# Side-chain substitutions in a minibinder against a Nocardia HEAT repeat protein

A surface that mixes exposed hydrophobic groups, charges of both signs and a stretch of loop poses a difficult chemical problem: a binder must cover the nonpolar parts while compensating polar groups for the water they lose. The site considered here, on a HEAT repeat domain-containing protein from Nocardia, was such a surface.

Target sequence, possibly one domain of the protein: MNTYQRLEPIDRDTALSMIDSGVSESASEAILRLALHDPDLGWVTDRALELLASSDWRIRAVAATALGHLARLHGDIDKERVVPALRALLDDEATAGRAEDALDDITMFAP

Starting minibinder of 78 residues: SESLRERIARLSGEDRERLIAFMESVIERVAGPEAAAEAARELEDFNELYDFIRQIYEEKGLSFSDFLKRLIAFVASL

Predicted structure:
Amino acid sequence: MNTYQRLEPIDRDTALSMIDSGVSESASEAILRLALHDPDLGWVTDRALELLASSDWRIRAVAATALGHLARLHGDIDKERVVPALRALLDDEATAGRAEDALDDITMFAP
Amino acid sequence: SESLRERIARLSGEDRERLIAFMESVIERVAGPEAAAEAARELEDFNELYDFIRQIYEEKGLSFSDFLKRLIAFVASL
């Protein structure tokens, strides 16, 4: 479990199919690959925010990580939408740690 | 006020190499010398190392905020 898991670029049609599959692991991989590689901050932010509303806490947690990646890699993020959405995750023990890490990313990389 | 992203972008080549070495040393401490050697071979920049460290901390249940505090302090020392 100490080998780097390199996530490769992904096209949007494939990513959306994985998200729509309803399989937590597939949706999680797709949003992370989009955040790391798709150049459109706004479009990927919209996809991540939609996933923050998932009933599956695993998907919500990974969506929070994706938002942190976006802020770090772009140096910018839509704080008016993203910060309140991440703060809402702080109330749930299952997602709070990922939400805190994403909020820290925003503070450090996109102040 | 300057973001961490902007500060890292301004680092000299020498200070950038020191930052990379610091991050590899974190990987060695928390995941062992084999993981650090793999990181040194496969990962070339700050963002790749940052992602790998986050992955390790999440897998091991370690506090990523502790890494961030160390990172901030290290960058401030450069």

All structures and binding changes were computed from modelled interfaces, and none was measured. Each variant was made from the current lead, initially the starting design, and compared with it.

## 1. E38A

Glu38, in binder helix 3, rested against Thr3 in the target's N-terminal loop. Binding with E38A was predicted to worsen sharply, and the substitution was dropped.

The variant could not be placed reliably on the target, so its contacts offered no explanation. Alanine removed both charge and reach, and either loss might have mattered.

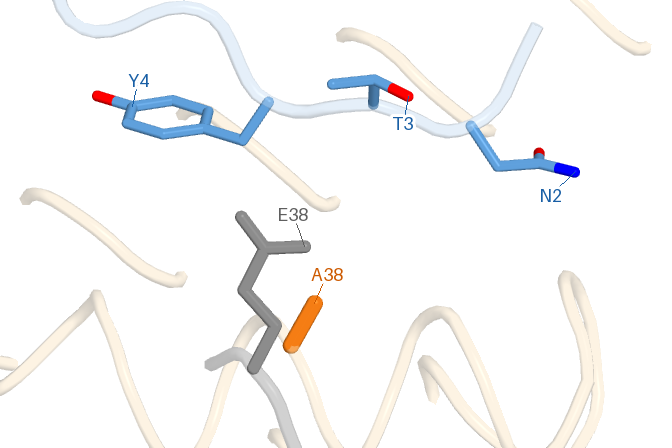
E38A, with the old side chain in gray, the new one in orange and target Asn2, Thr3 and Tyr4 in blue. Throughout, dashed lines are the polar contacts of just the one model drawn; the text counts only contacts that most of the models share.

## 2. N47D

Asn47, in binder helix 4, hydrogen-bonded to target Arg72 and lay against target Leu73. In terms of predicted binding, N47D was an improvement, and this variant became the current lead.

Asp47 formed a salt bridge with Arg72 and kept the Leu73 contact. Binder Arg5 also left target Gly75 to hydrogen-bond with the Arg72 backbone, although this brought like charges together. The gain probably came from giving the target arginine a charged partner of nearly unchanged shape.

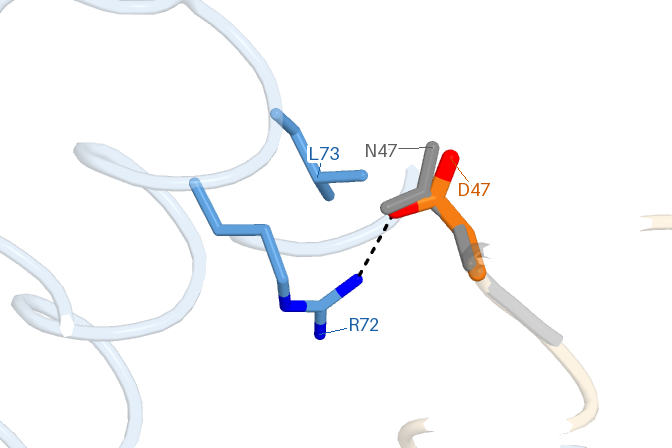
N47D beside target Arg72 and Leu73.

## 3. F46L

Phe46, in binder helix 4, packed against target Phe109. For binding to the target, F46L was predicted to be strongly detrimental, and it was not kept.

Leu46 had no persistent target contact, and losses elsewhere included the packing of binder Leu4 against target Met108. Leucine is hydrophobic, but it apparently lacked the reach and flat face needed to meet the target's ring.

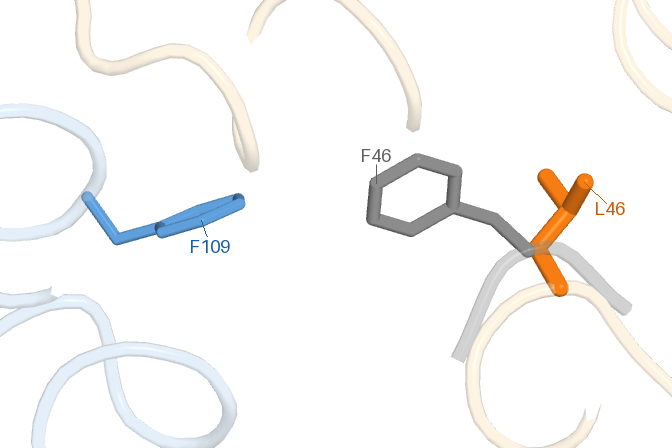
F46L beside target Phe109.

## 4. Q55A

Gln55, in binder helix 4, hydrogen-bonded to the backbone of target Thr3 and Gln5 in the current lead. Modelled binding worsened with Q55A, and the lead stood.

Ala55 made no lasting contact, and binder Glu38 came away from Thr3. A loop exposes peptide groups that a glutamine amide can pair with and a methyl group cannot, which probably accounted for the decline.

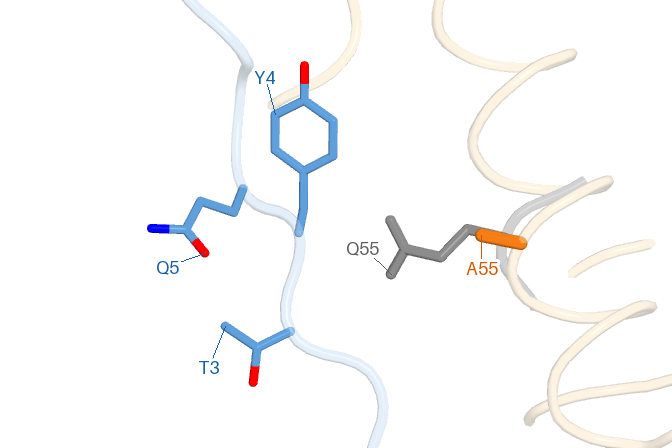
Q55A with target Thr3, Tyr4 and Gln5.

## 5. L4W

Leu4, in binder helix 1, lay against target Met108 and Phe109 and shared a main-chain hydrogen bond with Met108. In terms of computed binding, L4W was a large step backward and was discarded.

Trp4 still touched Met108 but lost Phe109 and the hydrogen bond, while binder Ser3 separated from target Phe109 and Pro111. The bulky indole seemed to displace a segment that needed to approach the target closely.

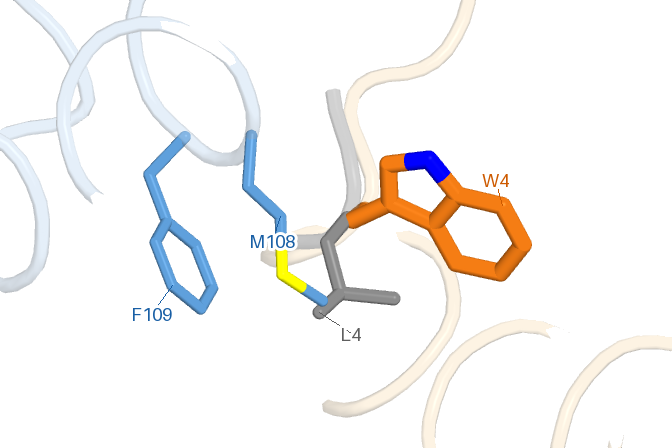
L4W beside target Met108 and Phe109.

## 6. E38K

In the current lead, binder Glu38 touched target Thr3 and hydrogen-bonded to the backbone of target Tyr4. For predicted binding, E38K was detrimental, so glutamate remained.

Lys38 only grazed Tyr4, and binder Phe52 and Gln55 lost their contacts with Thr3. Unlike a carboxylate, a charged lysine cannot accept a hydrogen bond from a backbone amide, and the reversed charge may also have disturbed the fit of the loop.

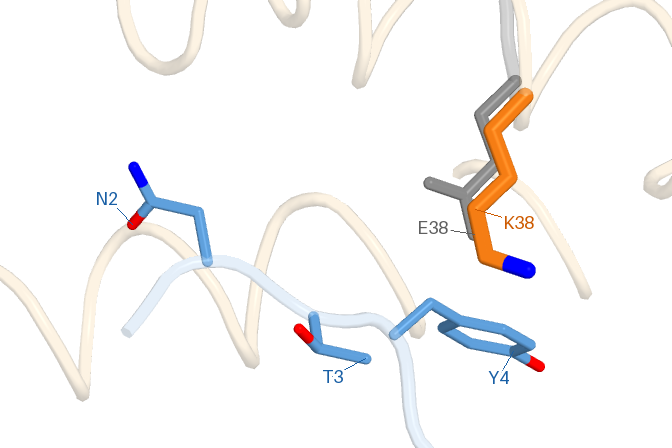
E38K with target Asn2, Thr3 and Tyr4.

## 7. F52W and I56Y

In binder helix 4, Phe52 lay across target Asn2, Thr3 and Tyr4, while Ile56 touched Asn2. Binding with F52W and I56Y was predicted to worsen, and neither was carried forward.

Trp52 retained only Tyr4, Tyr56 still met Asn2, and binder Gln55 lost its hydrogen bond to Thr3. The larger side chains may have crowded the loop, although this variant could not separate their effects.

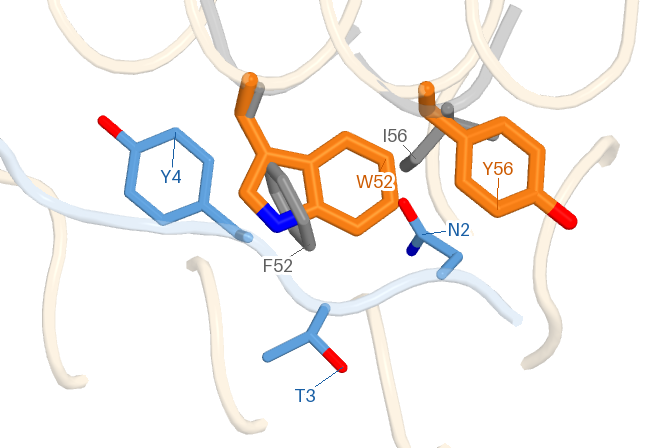
F52W and I56Y with target Asn2, Thr3 and Tyr4.

## 8. F52L

F52L replaced the binder ring that spanned target Asn2, Thr3 and Tyr4 with a smaller, branched group. In terms of modelled binding, it was a step backward from the current lead and was set aside.

Leu52 reached only Tyr4, and binder Gln55 lost its hydrogen bond to target Gln5. Because leucine and tryptophan gave up the same contacts, the position appeared to need a particular shape as well as hydrophobicity.

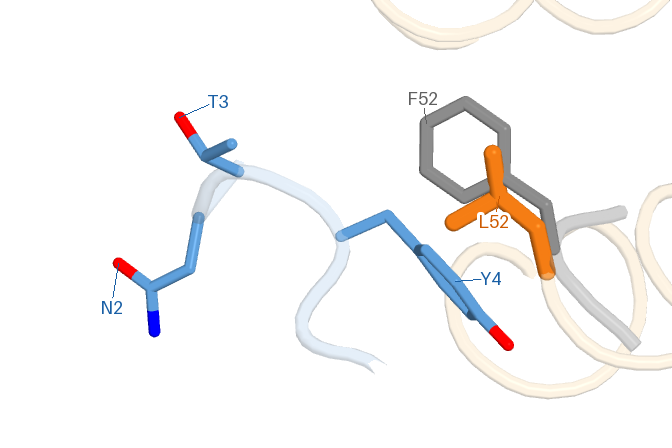
F52L with target Asn2, Thr3 and Tyr4.

## 9. Q55S

Q55S put a short hydroxyl side chain in place of the binder amide that engaged the backbone of target Thr3 and Gln5. For binding to the target, it was computed to be detrimental, and glutamine stayed.

Ser55 merely brushed target Asn2, and the salt bridge from binder Arg54 to target Asp101 disappeared. Serine can form hydrogen bonds, but it was probably too short to reach the loop backbone.

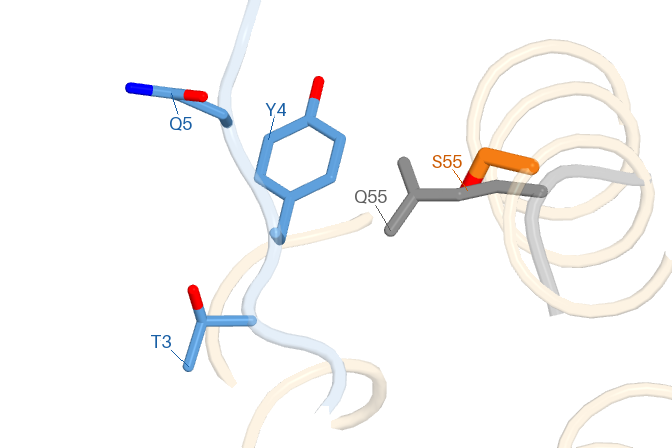
Q55S with target Thr3, Tyr4 and Gln5.

## 10. I56Y

Binder Ile56, which rested on target Asn2, was here changed alone. Predicted binding worsened with I56Y, leaving the current lead in place.

Tyr56 found no stable partner, and binder Phe52 and Gln55 both lost contact with target Thr3. A large ring here seemed to disturb its neighbours, so the earlier result with F52W and I56Y could not be assigned to tryptophan.

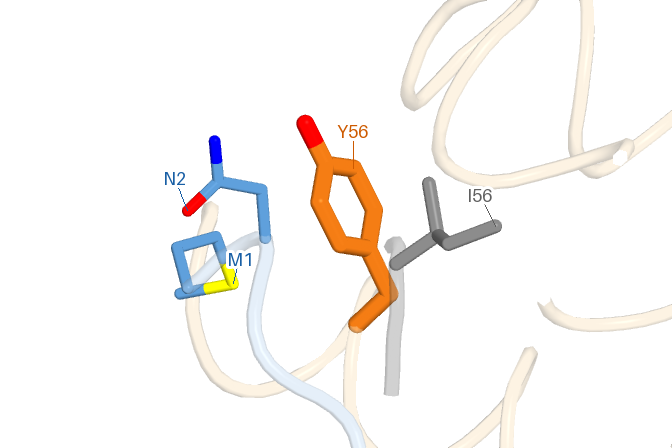
I56Y beside target Met1 and Asn2.

## 11. F52Y and Q55A

Binder Phe52 covered target Asn2 through Tyr4, and binder Gln55 hydrogen-bonded to the same loop. In terms of predicted binding, F52Y with Q55A was a major step backward, and both were dropped.

Tyr52 touched only Tyr4, and Ala55 had no lasting contact. The decline exceeded that for Q55A alone, suggesting that the added hydroxyl carried its own cost, at least once the glutamine was absent.

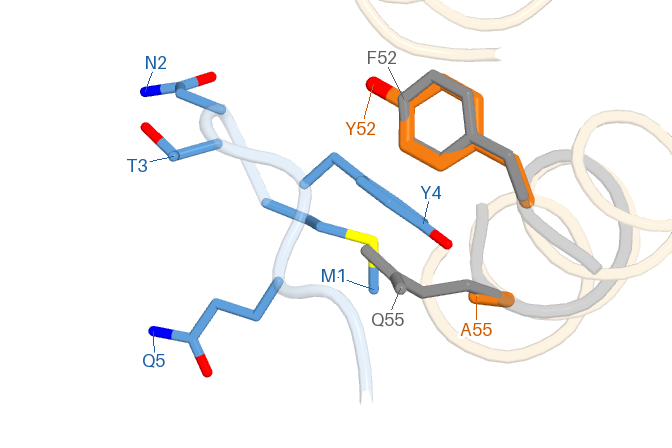
F52Y and Q55A with target Met1 through Gln5.

## 12. E42D and D47A

Glu42, in binder helix 3, made a backbone hydrogen bond to target Arg6, while binder Asp47 paired with target Arg72 and touched Leu73. For computed binding, E42D with D47A was severely detrimental, and the lead was unchanged.

No dependable model of the complex emerged. Removal of the Arg72 salt bridge was a plausible cause, given the N47D result, but the shorter side chain at position 42 could also have contributed.

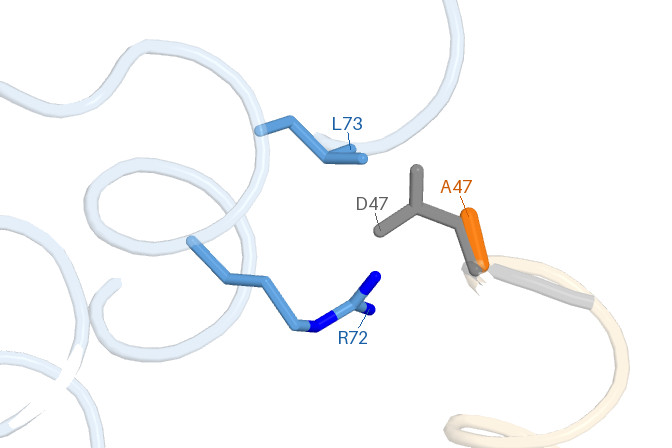
D47A beside target Arg72 and Leu73.

## 13. S3G

Ser3, in the loop before binder helix 1, sat against target Phe109 and Pro111. Binding with S3G was expected to worsen, and serine was retained.

Gly3 made only glancing contact with target Met108 and Pro111. Removing the side chain took away packing surface and probably made the binder's N terminus more flexible.

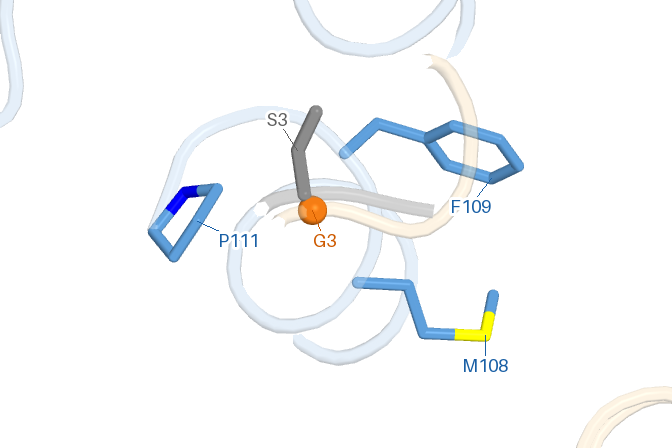
S3G with target Met108, Phe109 and Pro111.

## 14. E58Q

Glu58, in binder helix 4, packed against target Arg98 and formed a salt bridge with it, while also lying near target Asp101. In terms of modelled binding, E58Q was an improvement, and it joined N47D in the current lead.

Gln58 kept the Arg98 packing without the salt bridge or the like-charge approach to Asp101. Relief of that repulsion may have outweighed the losses, which included the salt bridge from binder Arg54 to Asp101 and the hydrogen bond from binder Gln55 to target Gln5.

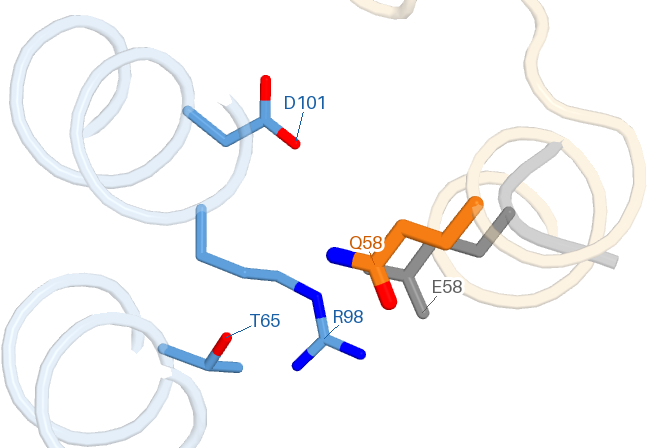
E58Q with target Thr65, Arg98 and Asp101.

## 15. S3L

S3L placed a larger, nonpolar side chain where binder Ser3 met target Phe109 and Pro111. For binding to the target, it was predicted to be highly detrimental and was not adopted.

Leu3 touched only Pro111, and binder Leu4 lost its main-chain hydrogen bond with target Met108. Together with S3G, this suggested room for a small side chain, with glycine offering too little and leucine forcing the backbones apart.

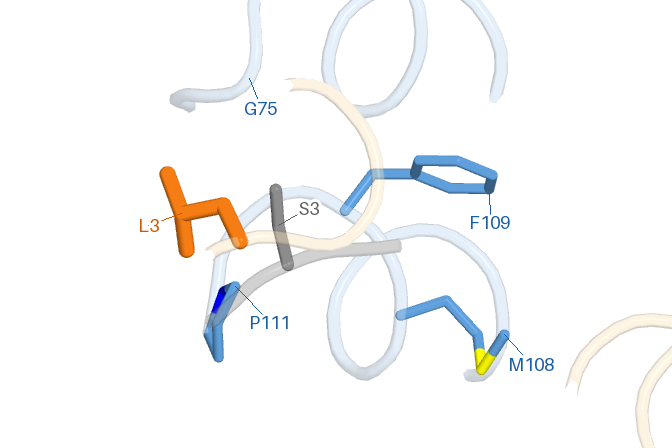
S3L with target Gly75, Met108, Phe109 and Pro111.

## 16. E38D

E38D shortened the binder side chain that touched target Thr3 and hydrogen-bonded to the Tyr4 backbone. Predicted binding held at about the same level, and the current lead kept Glu38.

Asp38 had no persistent target contact, so those direct interactions appeared dispensable when the acid was preserved. Charge alone was an incomplete explanation, however, since lysine had cost less than alanine, albeit in different leads.

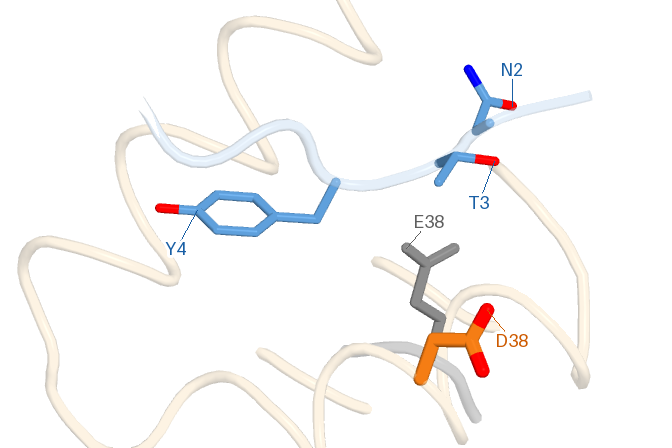
E38D with target Asn2, Thr3 and Tyr4.

## 17. Q55S

Q55S recurred in the lead carrying E58Q, where binder Gln55 hydrogen-bonded to the backbone of target Thr3. In terms of computed binding, it was again a step backward and was dropped.

Ser55 made no stable contact, binder Ala31 and Phe52 separated from target Asn2, and binder Glu38 left Thr3. The long amide probably helped position the loop for these other residues.

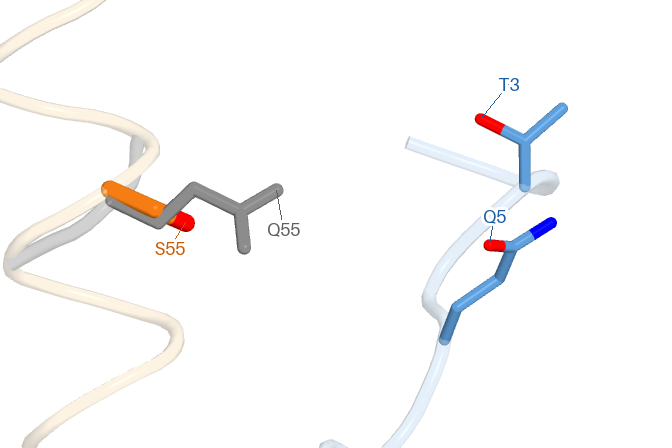
Q55S beside target Thr3 and Gln5.

## 18. E48Q and Y50F

In binder helix 4, Glu48 formed a salt bridge with target Arg6, while Tyr50 lay against target Arg72 and Phe109 and hydrogen-bonded to Asp105. For predicted binding, E48Q with Y50F was strongly detrimental, and neither was kept.

Gln48 only skimmed target Tyr4 and Arg6, and Phe50 preserved the packing without the hydrogen bond. Since both shapes changed little, the lost polar interactions were the likely cause, although their shares were unresolved.

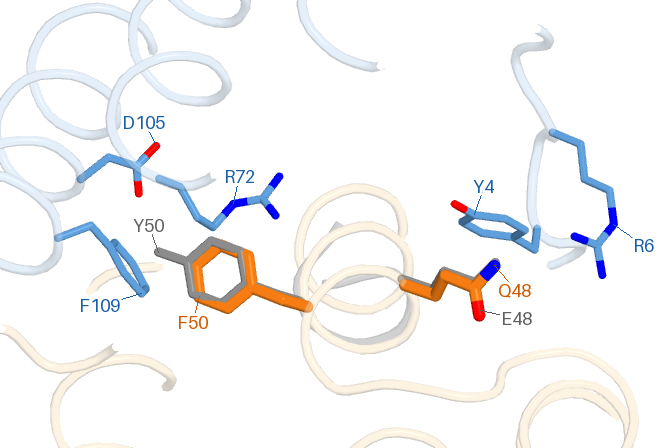
E48Q and Y50F with target Tyr4, Arg6, Arg72, Asp105 and Phe109.

## 19. I8L and L68Q

Ile8, in binder helix 1, had no regular target contact, and Leu68, in binder helix 5, lay against target Asp104. Binding with I8L and L68Q was predicted to improve, and both entered the current lead.

Leu8 lightly touched target Phe109, while Gln68 hydrogen-bonded to target Asp105 and packed against Met108. Elsewhere, binder Gln55 shifted its hydrogen bond from target Thr3 to Gln5, and binder Asp51 lost its salt bridge with target Arg72. An amide plausibly suited the acidic surface better than leucine, but neither substitution was tested alone.

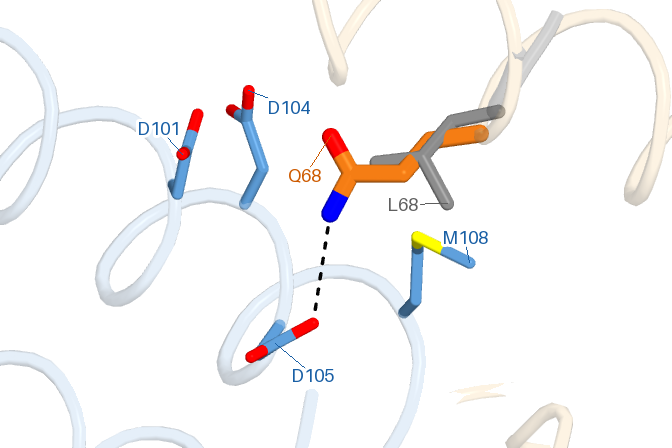
L68Q with target Asp101, Asp104, Asp105 and Met108.

## The resulting design

The best design overall carried I8L, N47D, E58Q and L68Q. Its interface was modelled with confidence, and its predicted binding was far better than that of the starting design.

Final sequence: SESLRERLARLSGEDRERLIAFMESVIERVAGPEAAAEAARELEDFDELYDFIRQIYQEKGLSFSDFQKRLIAFVASL

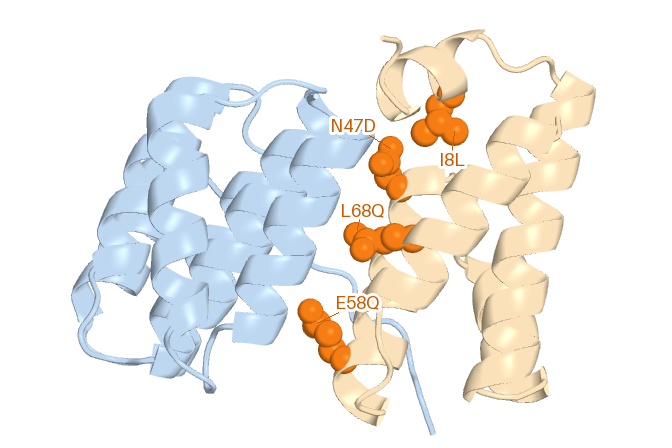
The whole final complex, with the target in pale blue, the binder in pale orange and the side chains that differ from the start as orange spheres.

## What the predictions favored

Around target Met108 and Phe109, the predictions favored a close steric fit: a small serine at binder position 3, leucine at 4 with its main-chain hydrogen bond intact, and an aromatic ring at 46. Along the target's N-terminal loop, they favored phenylalanine at binder position 52, a glutamine long enough to reach the backbone at 55, isoleucine at 56 and an acid of either length at 38.

On the charged surface, the preferred side chain depended on the surroundings. Binder Asp47 suited target Arg72, whereas neutral binder Gln58 suited target Arg98 with Asp101 close by. Paired substitutions gave only joint support for keeping binder Glu48 and Tyr50, opposite target Arg6 and Asp105, and for introducing binder Leu8 and Gln68.

The changes to avoid, by these predictions, were added bulk at binder positions 3, 4 and 56, smaller side chains at 3, 46, 52 and 55, and loss of the acid at 38 or 47.